Researcher: The target is an HPt domain-containing protein from Gammaproteobacteria, possibly just one domain of it.

Target sequence: MNMARLNMSQIDELKDLMEEAFADLVETYISDCEEKITRLRAAIEASDAPLSAEISHSLKGSSANICAEDLSDLFKAIEDQARLDNLSQMPQPFSDVQDEYQRVKGALQNLL

Starting binder, a 72-residue minibinder: SLERFLKFLSKEDRGKVLDRLFDFFSGFFDFFVDDFEEKKKNGGSEEELERFERIYDAFSDLLEAIYELRNQ

Structure prediction before any mutation:
């Protein structure tokens, strides 16, 4: 997707604009994202659709803010399914989240 | 720096970029402030609160610079 490649360029621009605070932003995002991904897995396994939607919504927003739009779209898909109370099909979308998150984490750490 | 980033753009493109940056950081800043206030209320660690403060200061400085460039 062209937006995904443009957003990688935006990550470099964000780094330039934030200077020293960029490392703080990346570390804060990584810590928050890993905590919430753990909570999201537990909520899905417990079939807690409202909680799954709430956590996914938060992760969608923070991922968009760090210019990780593919990851943000994956969280949006989980949020949409949770709002339809359709959690039984979540193993694949959640696996996709884990894979994309590792790519995002590696990319952010390489910019440090 | 913001000025270095903008110098290679036309006047029209500078305006578009400044508007997009303002919207991005304004939205992020509002969200971030709510999160920061929650961390202070719940007793976040000194290191964690210092990180949030540095991020807050960086966003505040960027929004001010964007505002000045849009209004010169």
């Amino acid at each position: 997707m062209n937006m995904a490649r443009l957003n990688m360029s935006q990550i470099d621009e964000l780094k330039d604009l934030m200077e020293e605070a960029f490392a703080d932003l990346v570390e804060t995002y990584i810590s928050d994202c890993e905590e919430k991904i753990t909570r999201l897995r537990a909520a899905i396994e417990a079939s807690d659709a409202p909680l799954s939607a709430e956590i996914s919504h938060s992760l969608k927003g923070s991922s968009a803010n760090i210019c990780a739009e593919d990851l943000s779209d994956l969280f949006k898909a989980i949020e949409d399914q949770a709002r339809l109370d359709n959690l039984s099909q979540m193993p694949q979308p959640f696996s996709d989240v884990q894979d994309e998150y590792q790519r995002v984490k590696g990319a952010l750490q390489n910019l440090l | 720096s913001l000025e270095r980033f903008l110098k290679f753009l036309s006047k029209e493109d500078r305006g578009k970029v400044l508007d997009r940056l303002f919207d991005f950081f304004s939205g992020f800043f509002d969200f971030f402030v709510d999160d920061f206030e929650e961390k202070k209320k719940n007793g976040g660690s000194e290191e964690e609160l210092e990180r949030f403060e540095r991020i807050y200061d960086a966003f505040s400085d960027l929004l001010e610079a964007i505002y000045e460039l849009r209004n010169q």

Where does the binder sit?

Modeller: On a mostly helical surface. Its three helices cover the target's hydrophobic Leu14, Leu17, Met18 and Leu25, along with the polar Glu13, Asp24, Thr28 and Asn65. All structures and binding effects here are computed, not measured. Each mutant is compared with the working design, the best so far.

Researcher: Is predicted binding enhanced by Arg54→Ser in the binder?

Modeller: No, diminished. Arg54, on helix 3, forms a salt bridge with the target's Asp24. Serine is short and uncharged, so it presumably cannot replace that link, though the mutant has no reliable pose.

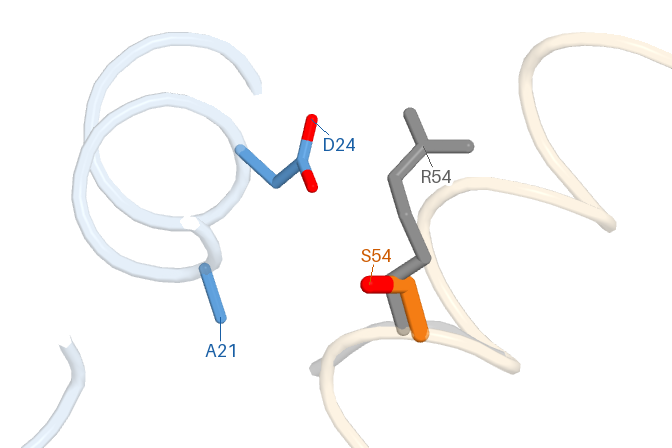
Arg54→Ser overlaid on the earlier pose near Ala21 and Asp24, with the old side chain gray, the new one orange and target residues blue. Each close-up shows one of several predicted models, with close polar atoms joined by dashes; a bond that most other predictions lack is treated as absent in the text.

Researcher: What is the expected affinity change for Arg51→His?

Modeller: A decrease. Arg51, a turn earlier on helix 3, lies against the target's Asp24 and hydrogen-bonds to Thr28. The mutant's placement is uncertain, but histidine, shorter and mostly neutral, may do neither job well.

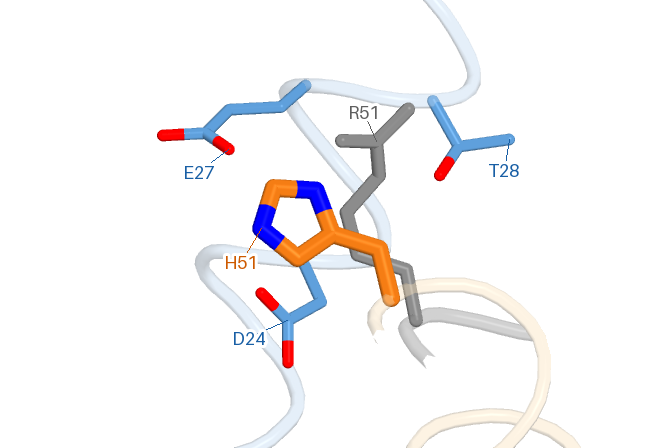
Arg51→His beside the target's Asp24, Glu27 and Thr28.

Researcher: What is the predicted consequence of Arg51→Glu?

Modeller: Decline. Again no dependable pose emerges. Glutamate would bring negative charge toward the target's Asp24 and cannot donate a hydrogen bond to Thr28. Both substitutions suggest this position suits a long, positive donor, so arginine stays.

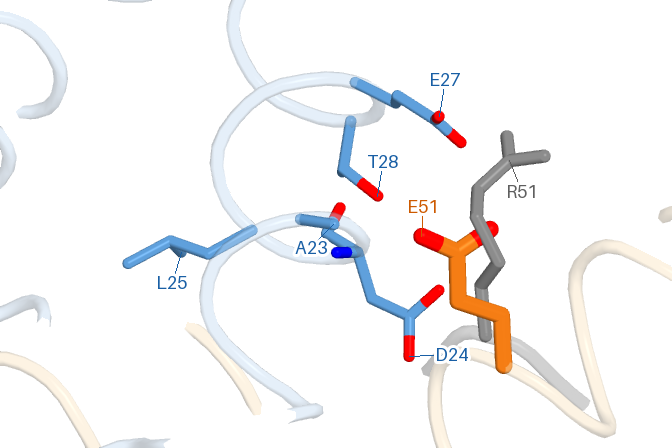
Arg51→Glu overlaid on the earlier pose, near the target's Asp24, Glu27 and Thr28.

Researcher: Does Ala58→Gly leave modelled binding unchanged?

Modeller: No, it goes down. Ala58 only grazes the target's Met18 and Ala21, and the mutant cannot be placed confidently. Such light contact explains little, but glycine's flexibility may destabilize helix 3.

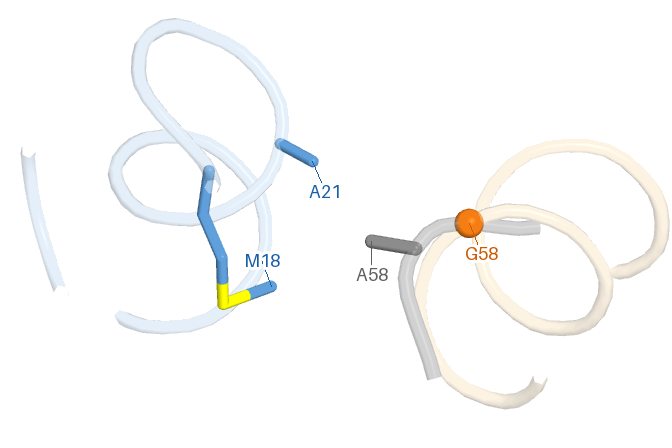
Ala58→Gly facing the target's Met18 and Ala21.

Researcher: Is Ile55→Thr predicted to bind more strongly?

Modeller: No, more weakly. Ile55, on helix 3, nestles against the target's Asp24 and Leu25. The new pose is unresolved, but threonine is smaller and more polar, so it probably gives up hydrophobic packing.

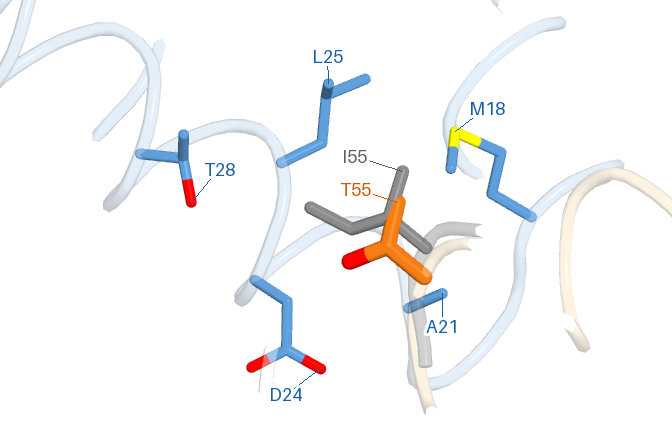
Ile55→Thr overlaid on the earlier pose, near the target's Asp24, Leu25 and Thr28.

Researcher: I only want mutants predicted to improve binding. Does Phe31→Tyr qualify?

Modeller: It doesn't; predicted binding is about flat. Phe31, on helix 2, just brushes the target's Asn65. Without a trustworthy pose, I can't say what the added hydroxyl does.

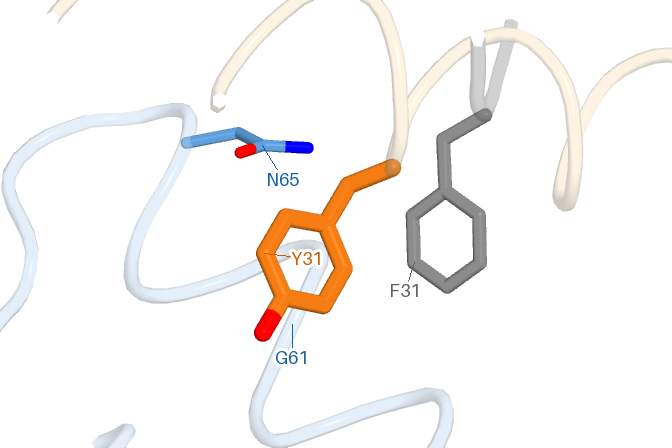
Phe31→Tyr near the target's Gly61 and Asn65.

Researcher: Does Leu2→Phe enhance computed binding?

Modeller: No, it diminishes it. Leu2, on helix 1, rests on the target's Leu17. An aromatic ring is also hydrophobic but may fit that spot less well, a tentative reading since the mutant lacks a clear pose.

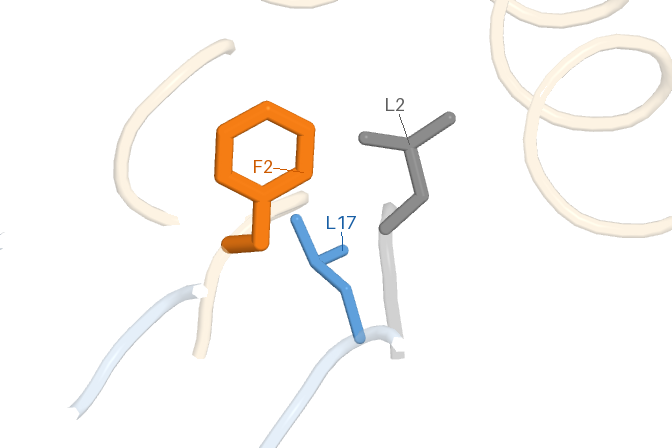
Leu2→Phe overlaid on the earlier pose, beside the target's Leu17.

Researcher: What affinity change is expected from Arg20→Gln?

Modeller: None to speak of. Arg20, on helix 2, hardly reaches the target's Gln10, and glutamine makes no lasting contact. There seems little to lose in this pose. The starting binder remains the working design.

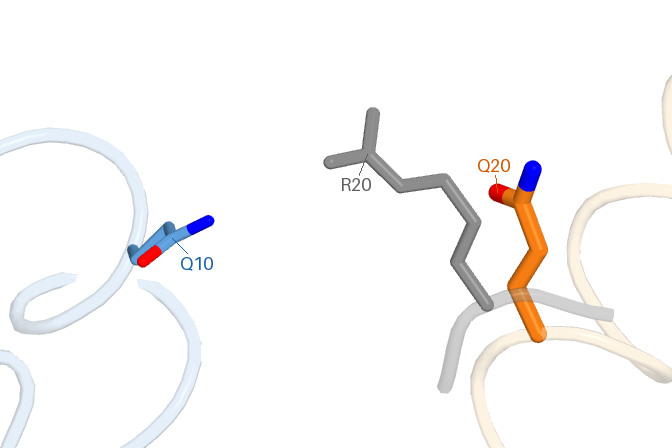
Arg20→Gln near the target's Gln10.

Researcher: How would you sum up the prediction for Phe59→Val?

Modeller: Improvement, and a large one. Phe59, on helix 3, presses against the target's Met18, whereas valine scarcely meets it. The gains come elsewhere: the binder's Phe5 packs against Leu17, Arg20 forms a salt bridge with Glu13, and Phe28 makes a backbone hydrogen bond with Asn65. Perhaps the bulky ring keeps the helices from settling onto the target. This becomes the working design.

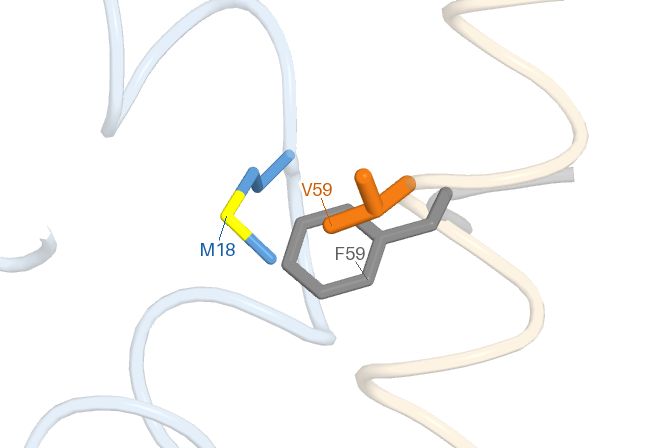
Phe59→Val beside the target's Met18.

Researcher: Is predicted binding unchanged by Arg20→Leu + Arg54→Lys?

Modeller: No, it falls sharply. Leu20 loses the salt bridge to the target's Glu13. Lys54 keeps the positive charge but only skims Ala21 and Asp24, without arginine's salt bridge. The binder's Glu38 also loses its pairing with Lys36, and its Asp35 comes near the like-charged Asp32. Lost charge pairing is a plausible cause, but I can't divide the blame between the substitutions.

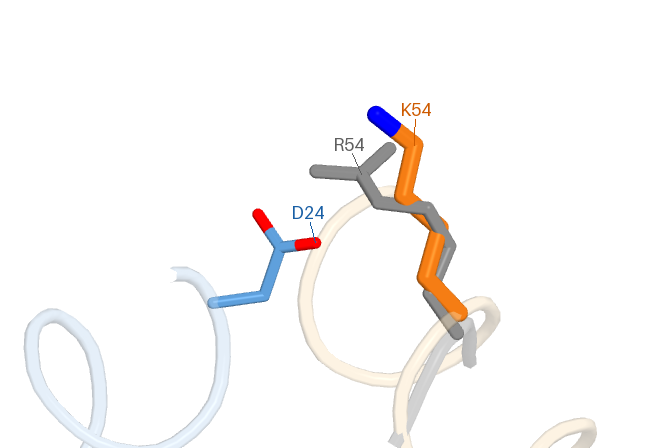
Arg54→Lys beside the target's Asp24.

Researcher: Should we expect Ile55→Asn to bind more strongly?

Modeller: No, far more weakly. In the working design, Ile55 sits against the target's Asp24, Leu25 and Thr28. No convincing pose is found with asparagine. As with threonine, a polar group seems a poor replacement for that hydrocarbon surface.

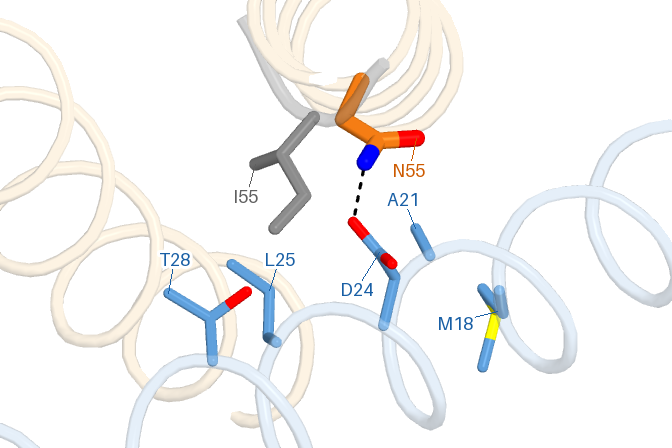
Ile55→Asn near the target's Asp24, Leu25 and Thr28.

Researcher: Does Phe5→Glu qualify as a predicted improvement?

Modeller: It qualifies; modelled binding goes up. Phe5, on helix 1, covers the target's Glu13, Asp16 and Leu17. Glutamate still packs against Glu13, but puts negative charge near both acidic residues, which should be unfavorable. The binder's Ser1 gains a backbone hydrogen bond with Asp16, although the contacts don't fully explain the result. Glu5 joins Val59 in the working design.

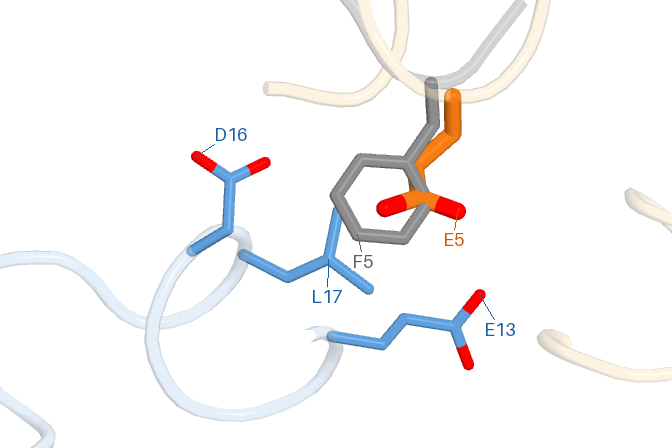
Phe5→Glu near the target's Glu13, Asp16 and Leu17.

Researcher: Is binding enhanced in the prediction for Arg4→Asn?

Modeller: No, essentially unaltered. On helix 1, Arg4's salt bridge with the target's Asp16 becomes a hydrogen bond. The binder's Ser1 and Glu5 add contact with Asp16, while Arg54 loses its packing against Asp24. These shifts may roughly cancel, and Arg4 stays.

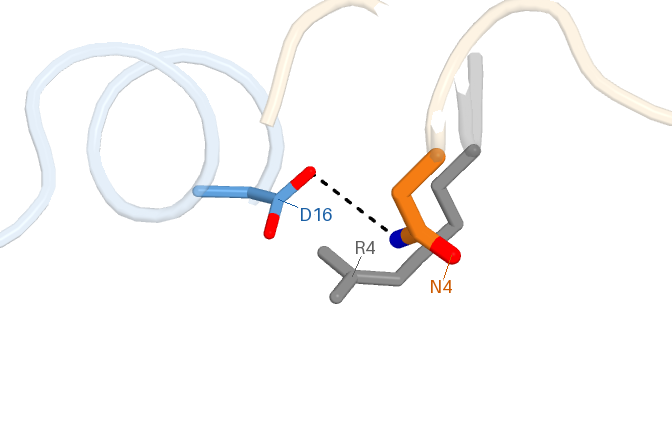
Arg4→Asn beside the target's Asp16.

Researcher: What is the expected affinity change for Ser1→Lys + Phe31→His?

Modeller: A decrease. Phe31 now lies against the target's His57 and Gly61. Histidine instead packs against Ser58 and Gly61 and hydrogen-bonds to Ser62. At the binder's tip, Lys1 gives up the backbone bond with Asp16 and only grazes Glu19, while the Leu2 contact with Leu17 and the Arg4 salt bridge disappear. Loosening of helix 1 may outweigh the new bonds, but neither substitution is tested alone.

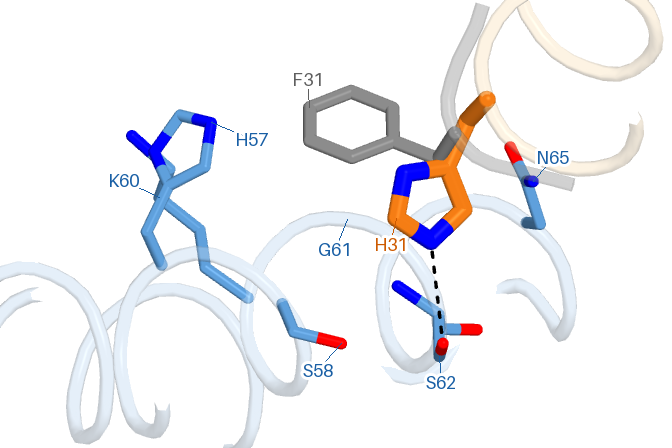
Phe31→His near the target's His57, Ser58, Gly61 and Ser62.

Researcher: Give me a verdict on the predicted effect of Phe25→Tyr + Lys39→Glu.

Modeller: Decline. Both are on helix 2. Tyr25 keeps phenylalanine's packing against the target's Leu14 and Leu17. Lys39 pairs with the target's Asp32 and Glu35, whereas glutamate finds no steady partner, and the binder's Phe28 loses its backbone bond with Asn65. Charge reversal beside an acidic patch is a likely cost, but a hydroxyl among leucines could also contribute.

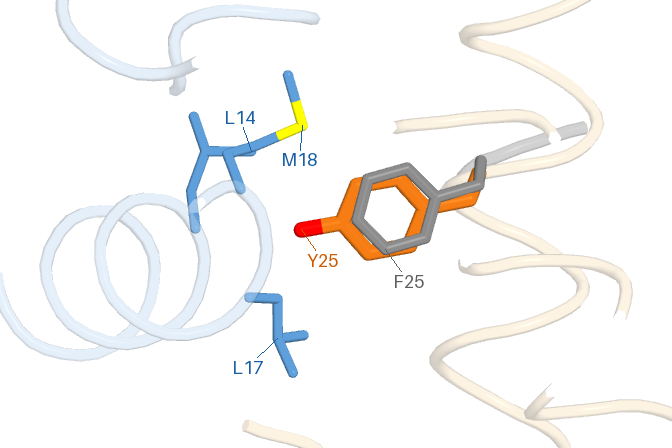
Phe25→Tyr near the target's Leu14, Leu17 and Met18.

Researcher: Does Ile55→His leave computed binding where it is?

Modeller: No, it drops steeply, and the pose is undetermined. A flat, polar ring probably cannot reproduce isoleucine's fit against the target's Asp24, Leu25 and Thr28. Threonine, asparagine and histidine differ in size but are all more polar, which points to a need for hydrophobic packing here.

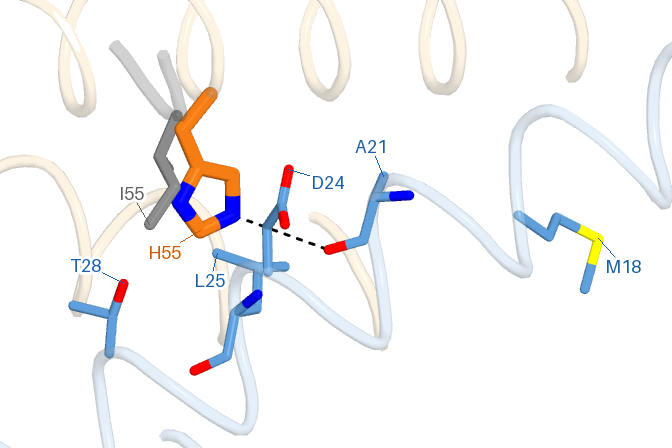
Ile55→His near the target's Asp24, Leu25 and Thr28.

Researcher: Is Leu2→Tyr + Arg54→Tyr predicted to bind more strongly?

Modeller: No, much more weakly. Tyr2 still touches the target's Leu17, but the neighboring Ser1 and Arg4 lose their links to Asp16. Tyr54 lies against Ala21 and Asp24 with no charge for a salt bridge. Either could be responsible, since Phe2 and Ser54 each lower predicted binding in the starting binder.

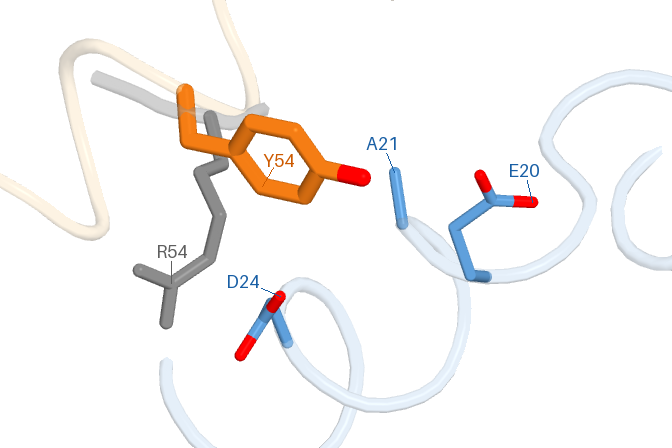
Arg54→Tyr near the target's Glu20, Ala21 and Asp24.

Researcher: If only a predicted gain counts, does Leu21→Phe + Phe31→Asn qualify?

Modeller: It does; predicted binding rises. On helix 2, Phe21 keeps leucine's contact with the target's Leu17 and extends to Glu13. Asn31 gives up packing against His57 but stays against Gly61, hydrogen-bonding to its backbone and to Asn65. A small amide seems suited to the backbone that glycine leaves accessible. The binder's Ser1 and Glu5 also gain contact with Asp16, though Arg54 loses packing against Asp24. The credit can't be split, and both substitutions enter the working design.

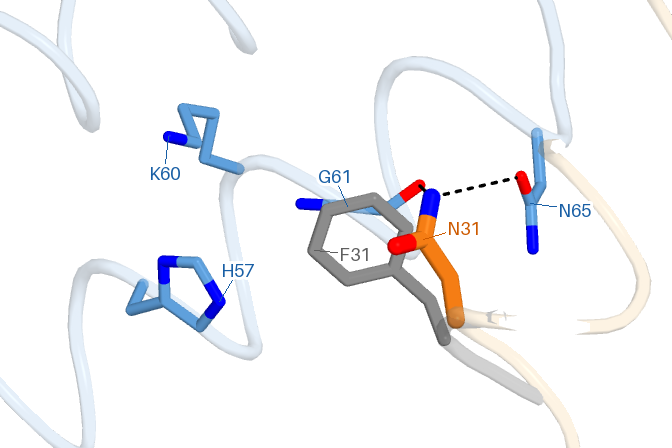
Phe31→Asn near the target's His57, Gly61 and Asn65.

Researcher: In this background, does Arg4→Asn enhance predicted binding?

Modeller: No, it is essentially unaltered again. A hydrogen bond replaces the salt bridge with the target's Asp16, suggesting that a neutral donor serves about as well as a charge. Arg4 is retained.

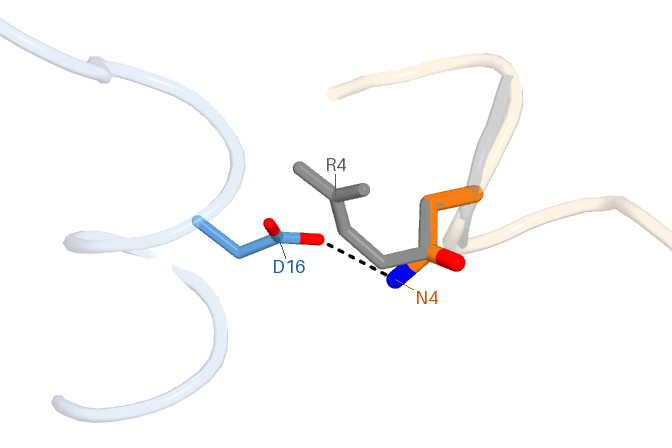
Arg4→Asn next to the target's Asp16.

Researcher: Which design is best overall?

Modeller: The one carrying Phe5→Glu + Leu21→Phe + Phe31→Asn + Phe59→Val. It is predicted to bind far better than the starting binder, and its interface is modelled with confidence.

Final sequence: SLERELKFLSKEDRGKVLDRFFDFFSGFFDNFVDDFEEKKKNGGSEEELERFERIYDAVSDLLEAIYELRNQ

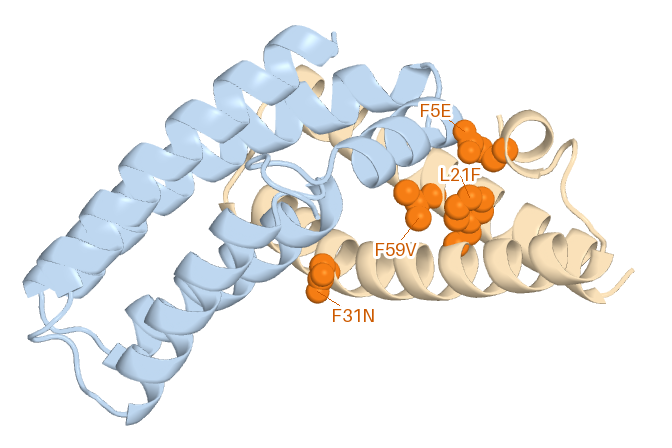
The final complex, with the target pale blue, the binder pale orange and the side chains that differ from the start as orange spheres.

Researcher: What does this target want from a binder?

Modeller: The predictions favor hydrophobic cover for its Leu14, Leu17, Met18 and Leu25. The binder's Leu2, Phe21, Phe25 and Leu62 gather around Leu17, while Phe28 and Ile55 meet Leu25. Ile55 looks especially sensitive, and facing Met18, valine at 59 is much preferred to phenylalanine. Phe24 and Phe52 add packing against Asn65 and Thr28, though neither is varied.

Around that core, the models favor positive side chains facing acidic target residues: Arg51 and Arg54 at Asp24, Arg20 at Glu13, and Lys39 at Asp32 and Glu35. The binder's Asp35 and Glu38 pair with the target's Lys36 in turn. Asp16 accepts arginine or asparagine at position 4, and Asn31 supplies hydrogen bonds at Gly61 and Asn65, although its benefit is seen only together with Phe21. Glu5 is favored despite its acidic neighbors, so charge matching is not the whole story.

The predictions argue against polar residues at 55, glycine at 58, aromatic rings at 2, phenylalanine at 59, and replacing the arginines that face Asp24.